A cysteine, flanked along its helix by a glutamate and two arginines, marked the binding site on the small subunit of acetolactate synthase isozyme 2 from Marinobacter. In this account, structures and binding outcomes alike were inferred by computation, not observed.

The target sequence, possibly a single domain: MNQVIPSSTTTSNRHVLHCRMQSEPAGLERLCRVVRVRGFRIAGMSVESSGEHFDIALTLEGSRSISMLQSQLLKLHTVGEVVLGAQQARSVA

The starting 90-residue minibinder: SNSMNPNKIAEKIINKFPKFDGLQFILQPRKDGRYSLAIHPVKSSSKNRVDLWFSKDSVLISSSSGSEEVELSKDELDEIIEEVRKRLNQ

Folding the sequences together gives this model.
């Protein structure tokens, strides 16, 4: 039995990335530039300012390696954590 | 100039809101292909929400007190920031 759902969407290239970074001038601009240079498009972004930190959730689109992007973002001196988003809403396992 | 990417403008605006605890910034695409930036306190005061609706040459600043359109050419970013601050503190 064939799938009824059209296969023309590219949702398989969608990623969520969570970052925590120091809230320094131009820091967010630099982070977003690295994301774009690595070949990802920023489809959405949520930033929460919390004391001296930004907590950032990025919705990214791209077919490049997300783990390589994660590694590059961690090289930024102001970035403390980068965690791949929980695409699994299921219970633990 | 008018060639600024809305995402880059939003990033500049967020960065110019330094170190004020308890703000959340949400950048999302709209159905018409433009972007909006929502700014509000993280907790208890979501009533003080300010929305920025980016157009080609301008931004519409909207809150419970009404709407105002500001041009994006030149050094209007400081004006946008001050208007947002005013509305967040009402």
């Amino acid at each position: 039995m064939n799938q009824v759902i059209p296969s023309s969407t590219t949702t398989s290239n969608r990623h969520v990335l969570h970052c925590r970074m120091q809230s320094e001038p131009a820091g967010l601009e630099r982070l977003c530039r690295v994301v774009r240079v690595r070949g990802f498009r920023i489809a959405g972004m949520s930033v929460e300012s919390s004391g001296e930190h930004f907590d950032i959730a990025l919705t990214l689109e791209g077919s490049r390696s997300i783990s390589m992007l994660q590694s590059q973002l961690l090289k930024l001196h102001t970035v403390g954590e980068v965690v791949l988003g929980a695409q699994q809403a299921r219970s633990v396992a | 100039s008018n060639s600024m990417n809305p995402n880059k403008i939003a990033e500049k605006i967020i960065n110019k809101f330094p170190k004020f605890d308890g703000l959340q910034f949400i950048l999302q695409p709209r159905k018409d292909g433009r972007y909006s930036l929502a700014i509000h306190p993280v907790k208890s005061s979501s009533k003080n929400r300010v929305d920025l609706w980016f157009s080609k040459d301008s931004v519409l600043i909207s809150s419970s007190s009404g709407s105002e359109e500001v041009e994006l050419s030149k050094d209007e970013l400081d004006e946008i920031i001050e208007e947002v601050r005013k509305r967040l503190n009402q």

The binder's first helix lay against the target's Leu28 and Cys32, while its first strand paired with the target strand from Met45 to Ser49. Each mutant was made from, and compared with, the best design so far, called the reference.

N7Q/E11A came out far ahead in the prediction and became the reference. The binder's Asn7 had only grazed the target, whereas the longer Gln7 packed on target Ile42 and hydrogen-bonded to its backbone. Ala11 gave up the glutamate's salt bridge to target Arg36 but settled against Leu28 and Glu29. A small, neutral side chain may have suited this spot better, although the replacements were not tested separately.

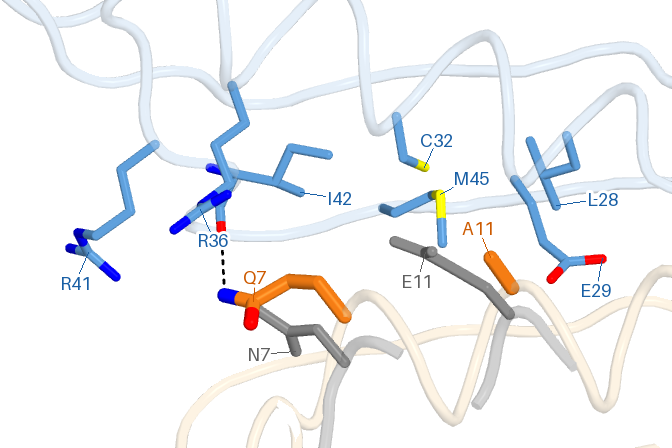
N7Q and E11A near target Leu28, Glu29, Arg36 and Ile42, with old side chains gray, new ones orange and target residues blue. Here and below, any dashes link polar atoms that lie close in one sampled model; the text follows the consensus of the predictions, so the two can differ.

D21Q/Y35D fell far behind in the prediction. The binder's Asp21 had hydrogen-bonded to the backbone of target Gly51, and its Tyr35 to target Arg41. Neither new residue held a steady contact; aspartate, though opposite in charge to arginine, probably lacked the tyrosine's reach.

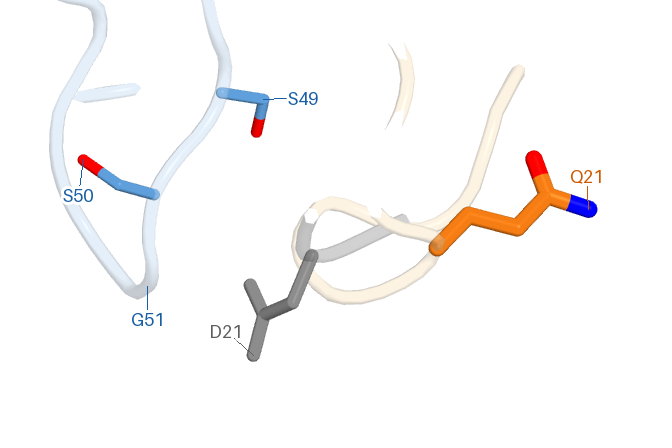
D21Q beside target Ser49, Ser50 and Gly51.

The prediction put F20R/L27V far behind. In the binder's loop, Arg20 lost phenylalanine's faint contact with target Ser49, while on the strand Val27 kept leucine's pairing and packing with target Met45. Binder Gly22 no longer paired with Ser49 and Asn15 lost backbone hydrogen bonds, suggesting a disturbance beyond the replaced residues.

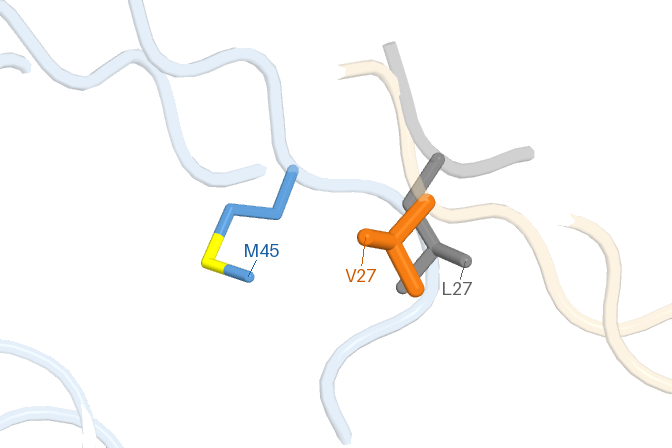
L27V beside target Met45.

F17Y/P18N/F25W/I26L came out far behind in the prediction. The binder's Tyr17, like the phenylalanine before it, made no steady contact, and Trp25 preserved pairing and packing with target Val47. Asn18 added a hydrogen bond to target Ser49, and Leu26 packed more closely on target Ser46. These contacts did not explain the setback.

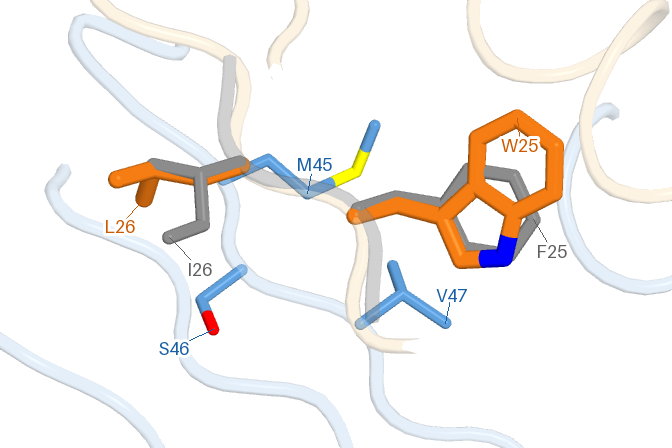
F25W and I26L along target Met45, Ser46 and Val47.

With K12R/F20Y/D21E/F25H, the binder finished far behind in the prediction and could not be placed reliably. In the reference, its Lys12, Phe20, Asp21 and Phe25 had met target Glu29, Ser49, Gly51 and Val47, respectively. Setting a polar histidine against the nonpolar valine was one plausible cost.

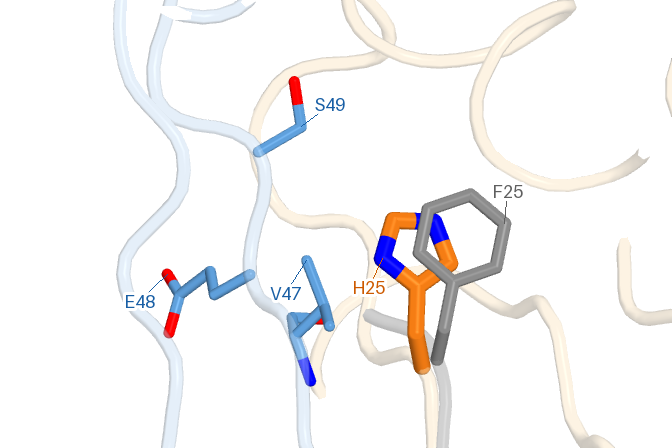
F25H, laid onto the reference pose, near target Val47, Glu48 and Ser49.

L23M/L27I landed far behind in the prediction, with no dependable binding geometry. The binder's two leucines had paired backbone to backbone with target Ser49 and Met45. Isoleucine, like the valine tried earlier at position 27, branches next to the backbone and may have fitted poorly, but neither was tested alone.

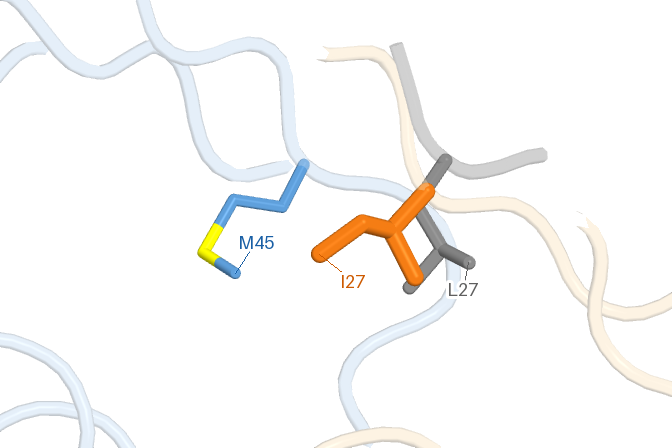
L27I beside target Met45.

K8M/P18H came out ahead in the prediction and was carried forward. Neither original residue had held a steady contact. The binder's flexible Met8 now lay across target Cys32, Glu29, Arg33 and Arg36, whose long charged side chains also offer hydrocarbon surface. Binder His18 hydrogen-bonded through its backbone to target Ser23 and packed on Ser23, Glu24, Pro25 and Phe54. Both replacements thus recruited idle positions.

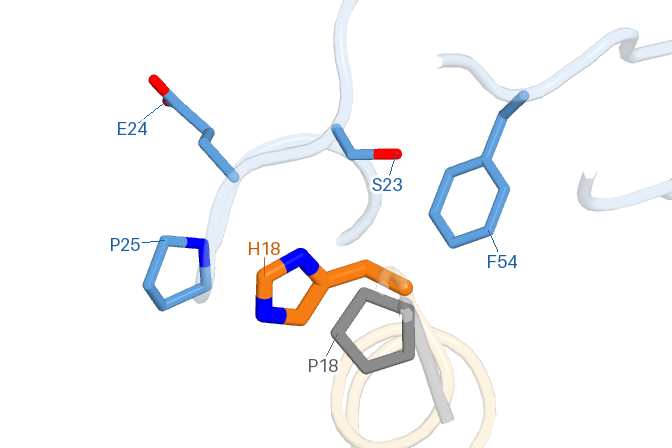
P18H among target Ser23, Glu24, Pro25 and Phe54.

N15L/F20I/L23Y/Y35I dropped far behind in the prediction, and its placement was uncertain. The binder's Asn15 had hydrogen-bonded to the backbone of target Glu24, Pro25, Leu28 and Glu29, and its Tyr35 to target Arg41 and the Ile42 backbone. Purely nonpolar side chains could not reproduce such bonds, a likely penalty. Binder Phe20 and Leu23 had both held target Ser49 through their backbones.

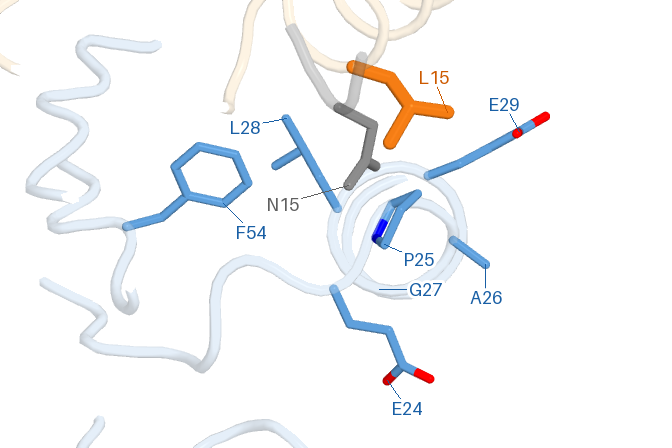
N15L beside the target stretch from Glu24 to Glu29.

In the prediction, N5I/A11F/H18R/D21N came out behind. The binder's Phe11 reached beyond the alanine to target Met45, but Gln7 lost target Ile42 and Met8 lost Glu29, as though the ring had displaced the helix. Binder Arg18 kept much of histidine's packing, Asn21 stayed on target Ser50, and Ile5 lost a marginal contact with Arg36.

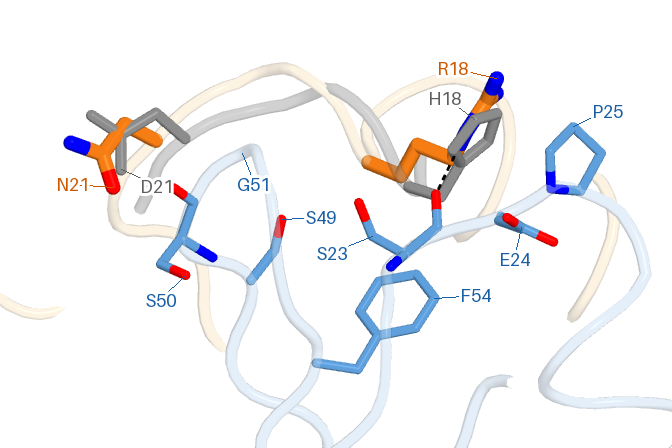
H18R and D21N near target Ser23, Pro25, Ser50 and Phe54.

N15D/F20D/D21P/S46G moved ahead in the prediction and became the reference. The binder's Asp15 lost asparagine's bonds to target Glu24 and Pro25 but kept those to the backbone of Leu28 and Glu29. A helix's first turn exposes amide groups that suit a carboxylate, which may have offset the nearby charge of Glu29. Binder Pro21 extended the packing from target Ser50 to Gly51, perhaps stiffening the loop, while Asp20 held Ser49 but no longer paired with Gly51. Binder position 46 made no steady contact before or after.

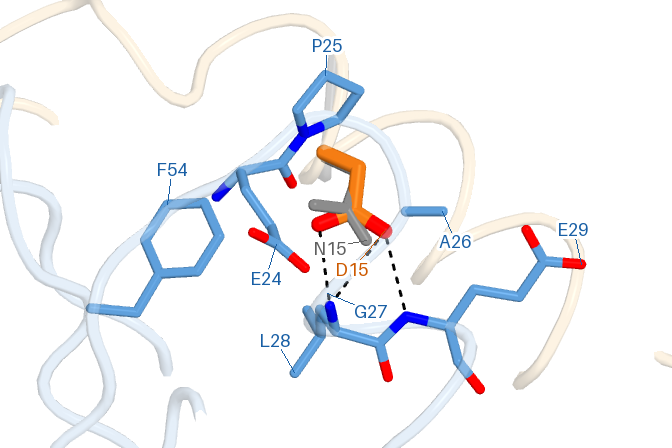
N15D beside target Ala26, Leu28 and Glu29.

Q24N/I26R came out about level in the prediction and was not kept. Old and new side chains alike only brushed the target strand around Ser46 and Val47, which may explain the tolerance. The binder's Leu23 and Tyr35 each lost a hydrogen bond without evident cost.

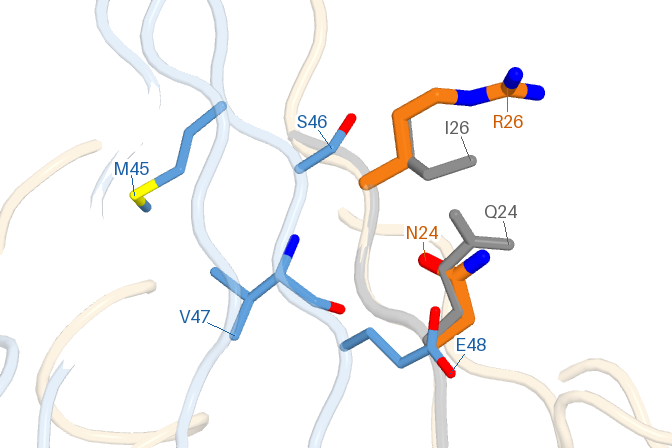
Q24N and I26R along the target strand from Met45 to Glu48.

A11E/D15K ended far behind in the prediction, without a trustworthy pose. It put a charged side chain back where the binder's Ala11 had nestled against target Leu28, Glu29 and Cys32. Binder Lys15 might have attracted Glu29, but unlike aspartate its side chain could not accept hydrogen bonds from the target backbone.

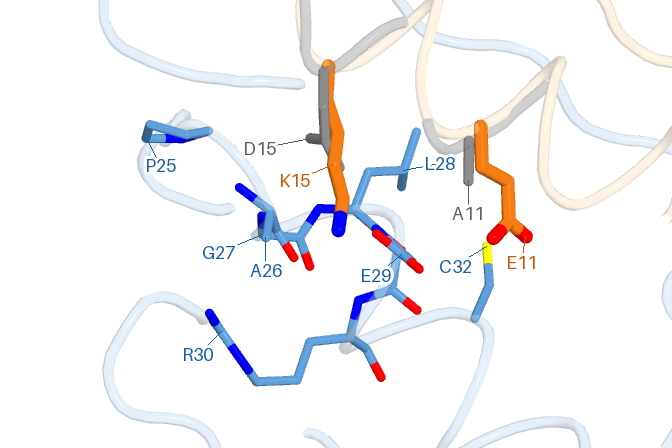
A11E and D15K, laid onto the reference pose, near target Leu28, Glu29 and Cys32.

The prediction left N5E/M8L/D15L/H18L far behind. The binder's Glu5 gained a salt bridge to target Arg36, but Leu8 covered only Cys32 and Arg33, less than methionine had. Binder Leu15 and Leu18 packed on the target loop around Pro25, yet the hydrogen bonds at both positions vanished. Nonpolar contact apparently could not make up for them.

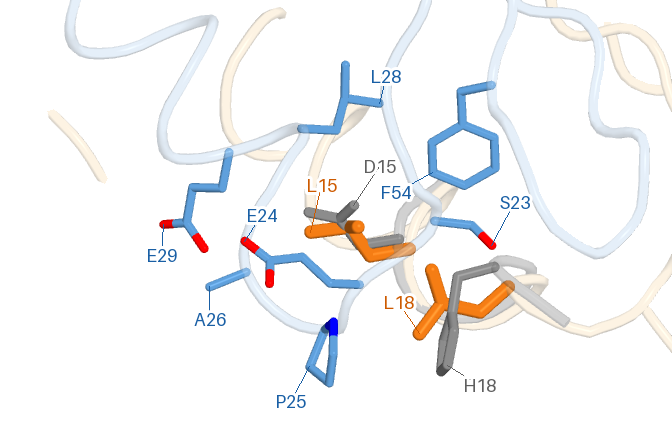
D15L and H18L near target Ser23, Pro25, Leu28 and Glu29.

D15E/K19N came out behind in the prediction. The binder's Glu15 retained aspartate's backbone bonds and added one to target Ala26, while position 19 still only skimmed target Gly51. However, binder Ala11 left target Cys32, and His18 traded Glu24 and Pro25 for Phe54. The longer side chain may have nudged the helix out of place.

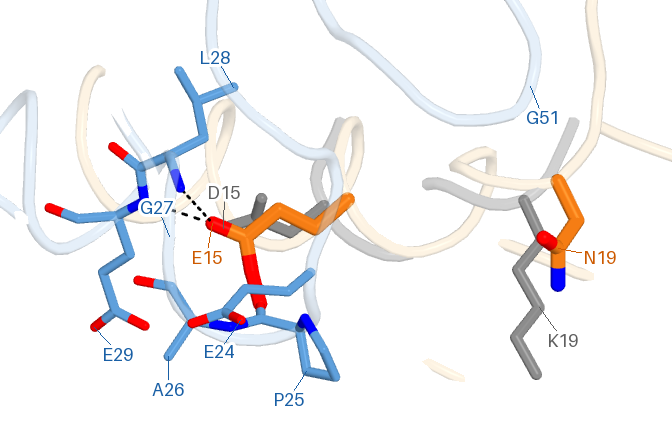
D15E and K19N near target Ala26, Leu28, Glu29 and Gly51.

N5F/F17W/D20S/P21L drew roughly even in the prediction, so the reference stood. The binder's Phe5 packed on target Arg36, and Ser20 added hydrogen bonds to target Ser49 and Gly51. Binder Leu21 lost proline's packing on Gly51, and Trp17 remained peripheral. Gains and losses may have cancelled.

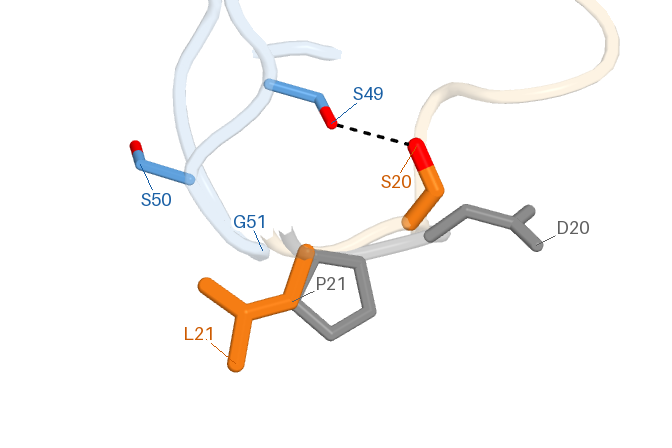
D20S and P21L beside target Ser49, Ser50 and Gly51.

F25W/L27F came out neither ahead nor behind to any clear degree in the prediction and was not adopted. The binder's larger rings preserved pairing and packing with target Val47 and Met45, although binder Tyr35 lost its bond to target Ile42 and binder Val42 left target Glu48. The strand seemed to accept extra bulk without profiting from it.

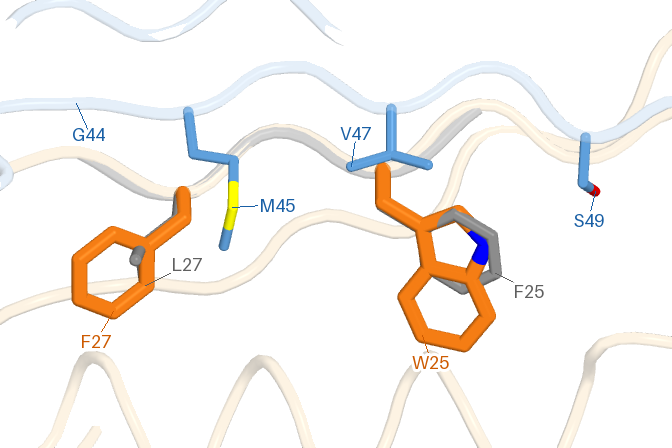
F25W and L27F against target Met45 and Val47.

The best design overall carried N7Q/K8M/E11A/N15D/P18H/F20D/D21P/S46G and came out far ahead of the start in the prediction, with a confidently modelled interface.

Its sequence: SNSMNPQMIAAKIIDKFHKDPGLQFILQPRKDGRYSLAIHPVKSSGKNRVDLWFSKDSVLISSSSGSEEVELSKDELDEIIEEVRKRLNQ

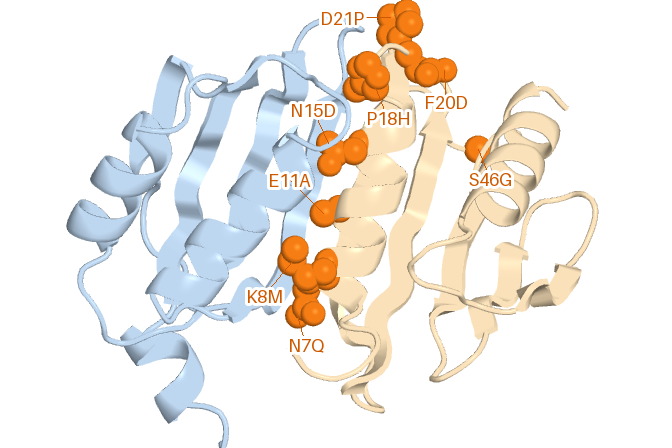
The final complex, with the target pale blue, the binder pale orange and side chains that differ from the start as orange spheres.

Although no replacement was tested alone, the predictions favored a closely fitted binder helix. It had glutamine at position 7 to reach target Ile42, methionine at 8 to span Cys32 and its charged neighbors, a small residue at 11, and a nonpolar one at 14 against Leu28, Val47 and Phe54. Position 15 did best with a short hydrogen-bond acceptor, aspartate or asparagine, facing the first turn of the target helix. In the following loop, histidine at 18 and proline at 21 covered the target around Pro25 and Ser50.

The predictions also favored intact strand pairing from binder positions 22, 23, 25 and 27, with large nonpolar side chains at 25 and 27 on target Val47 and Met45, and Tyr35 reaching target Arg41. They argued against bulk or charge at 11, long or nonpolar residues at 15, histidine at 25, valine or isoleucine at 27, and trading hydrogen bonds to the target backbone for packing or a peripheral salt bridge.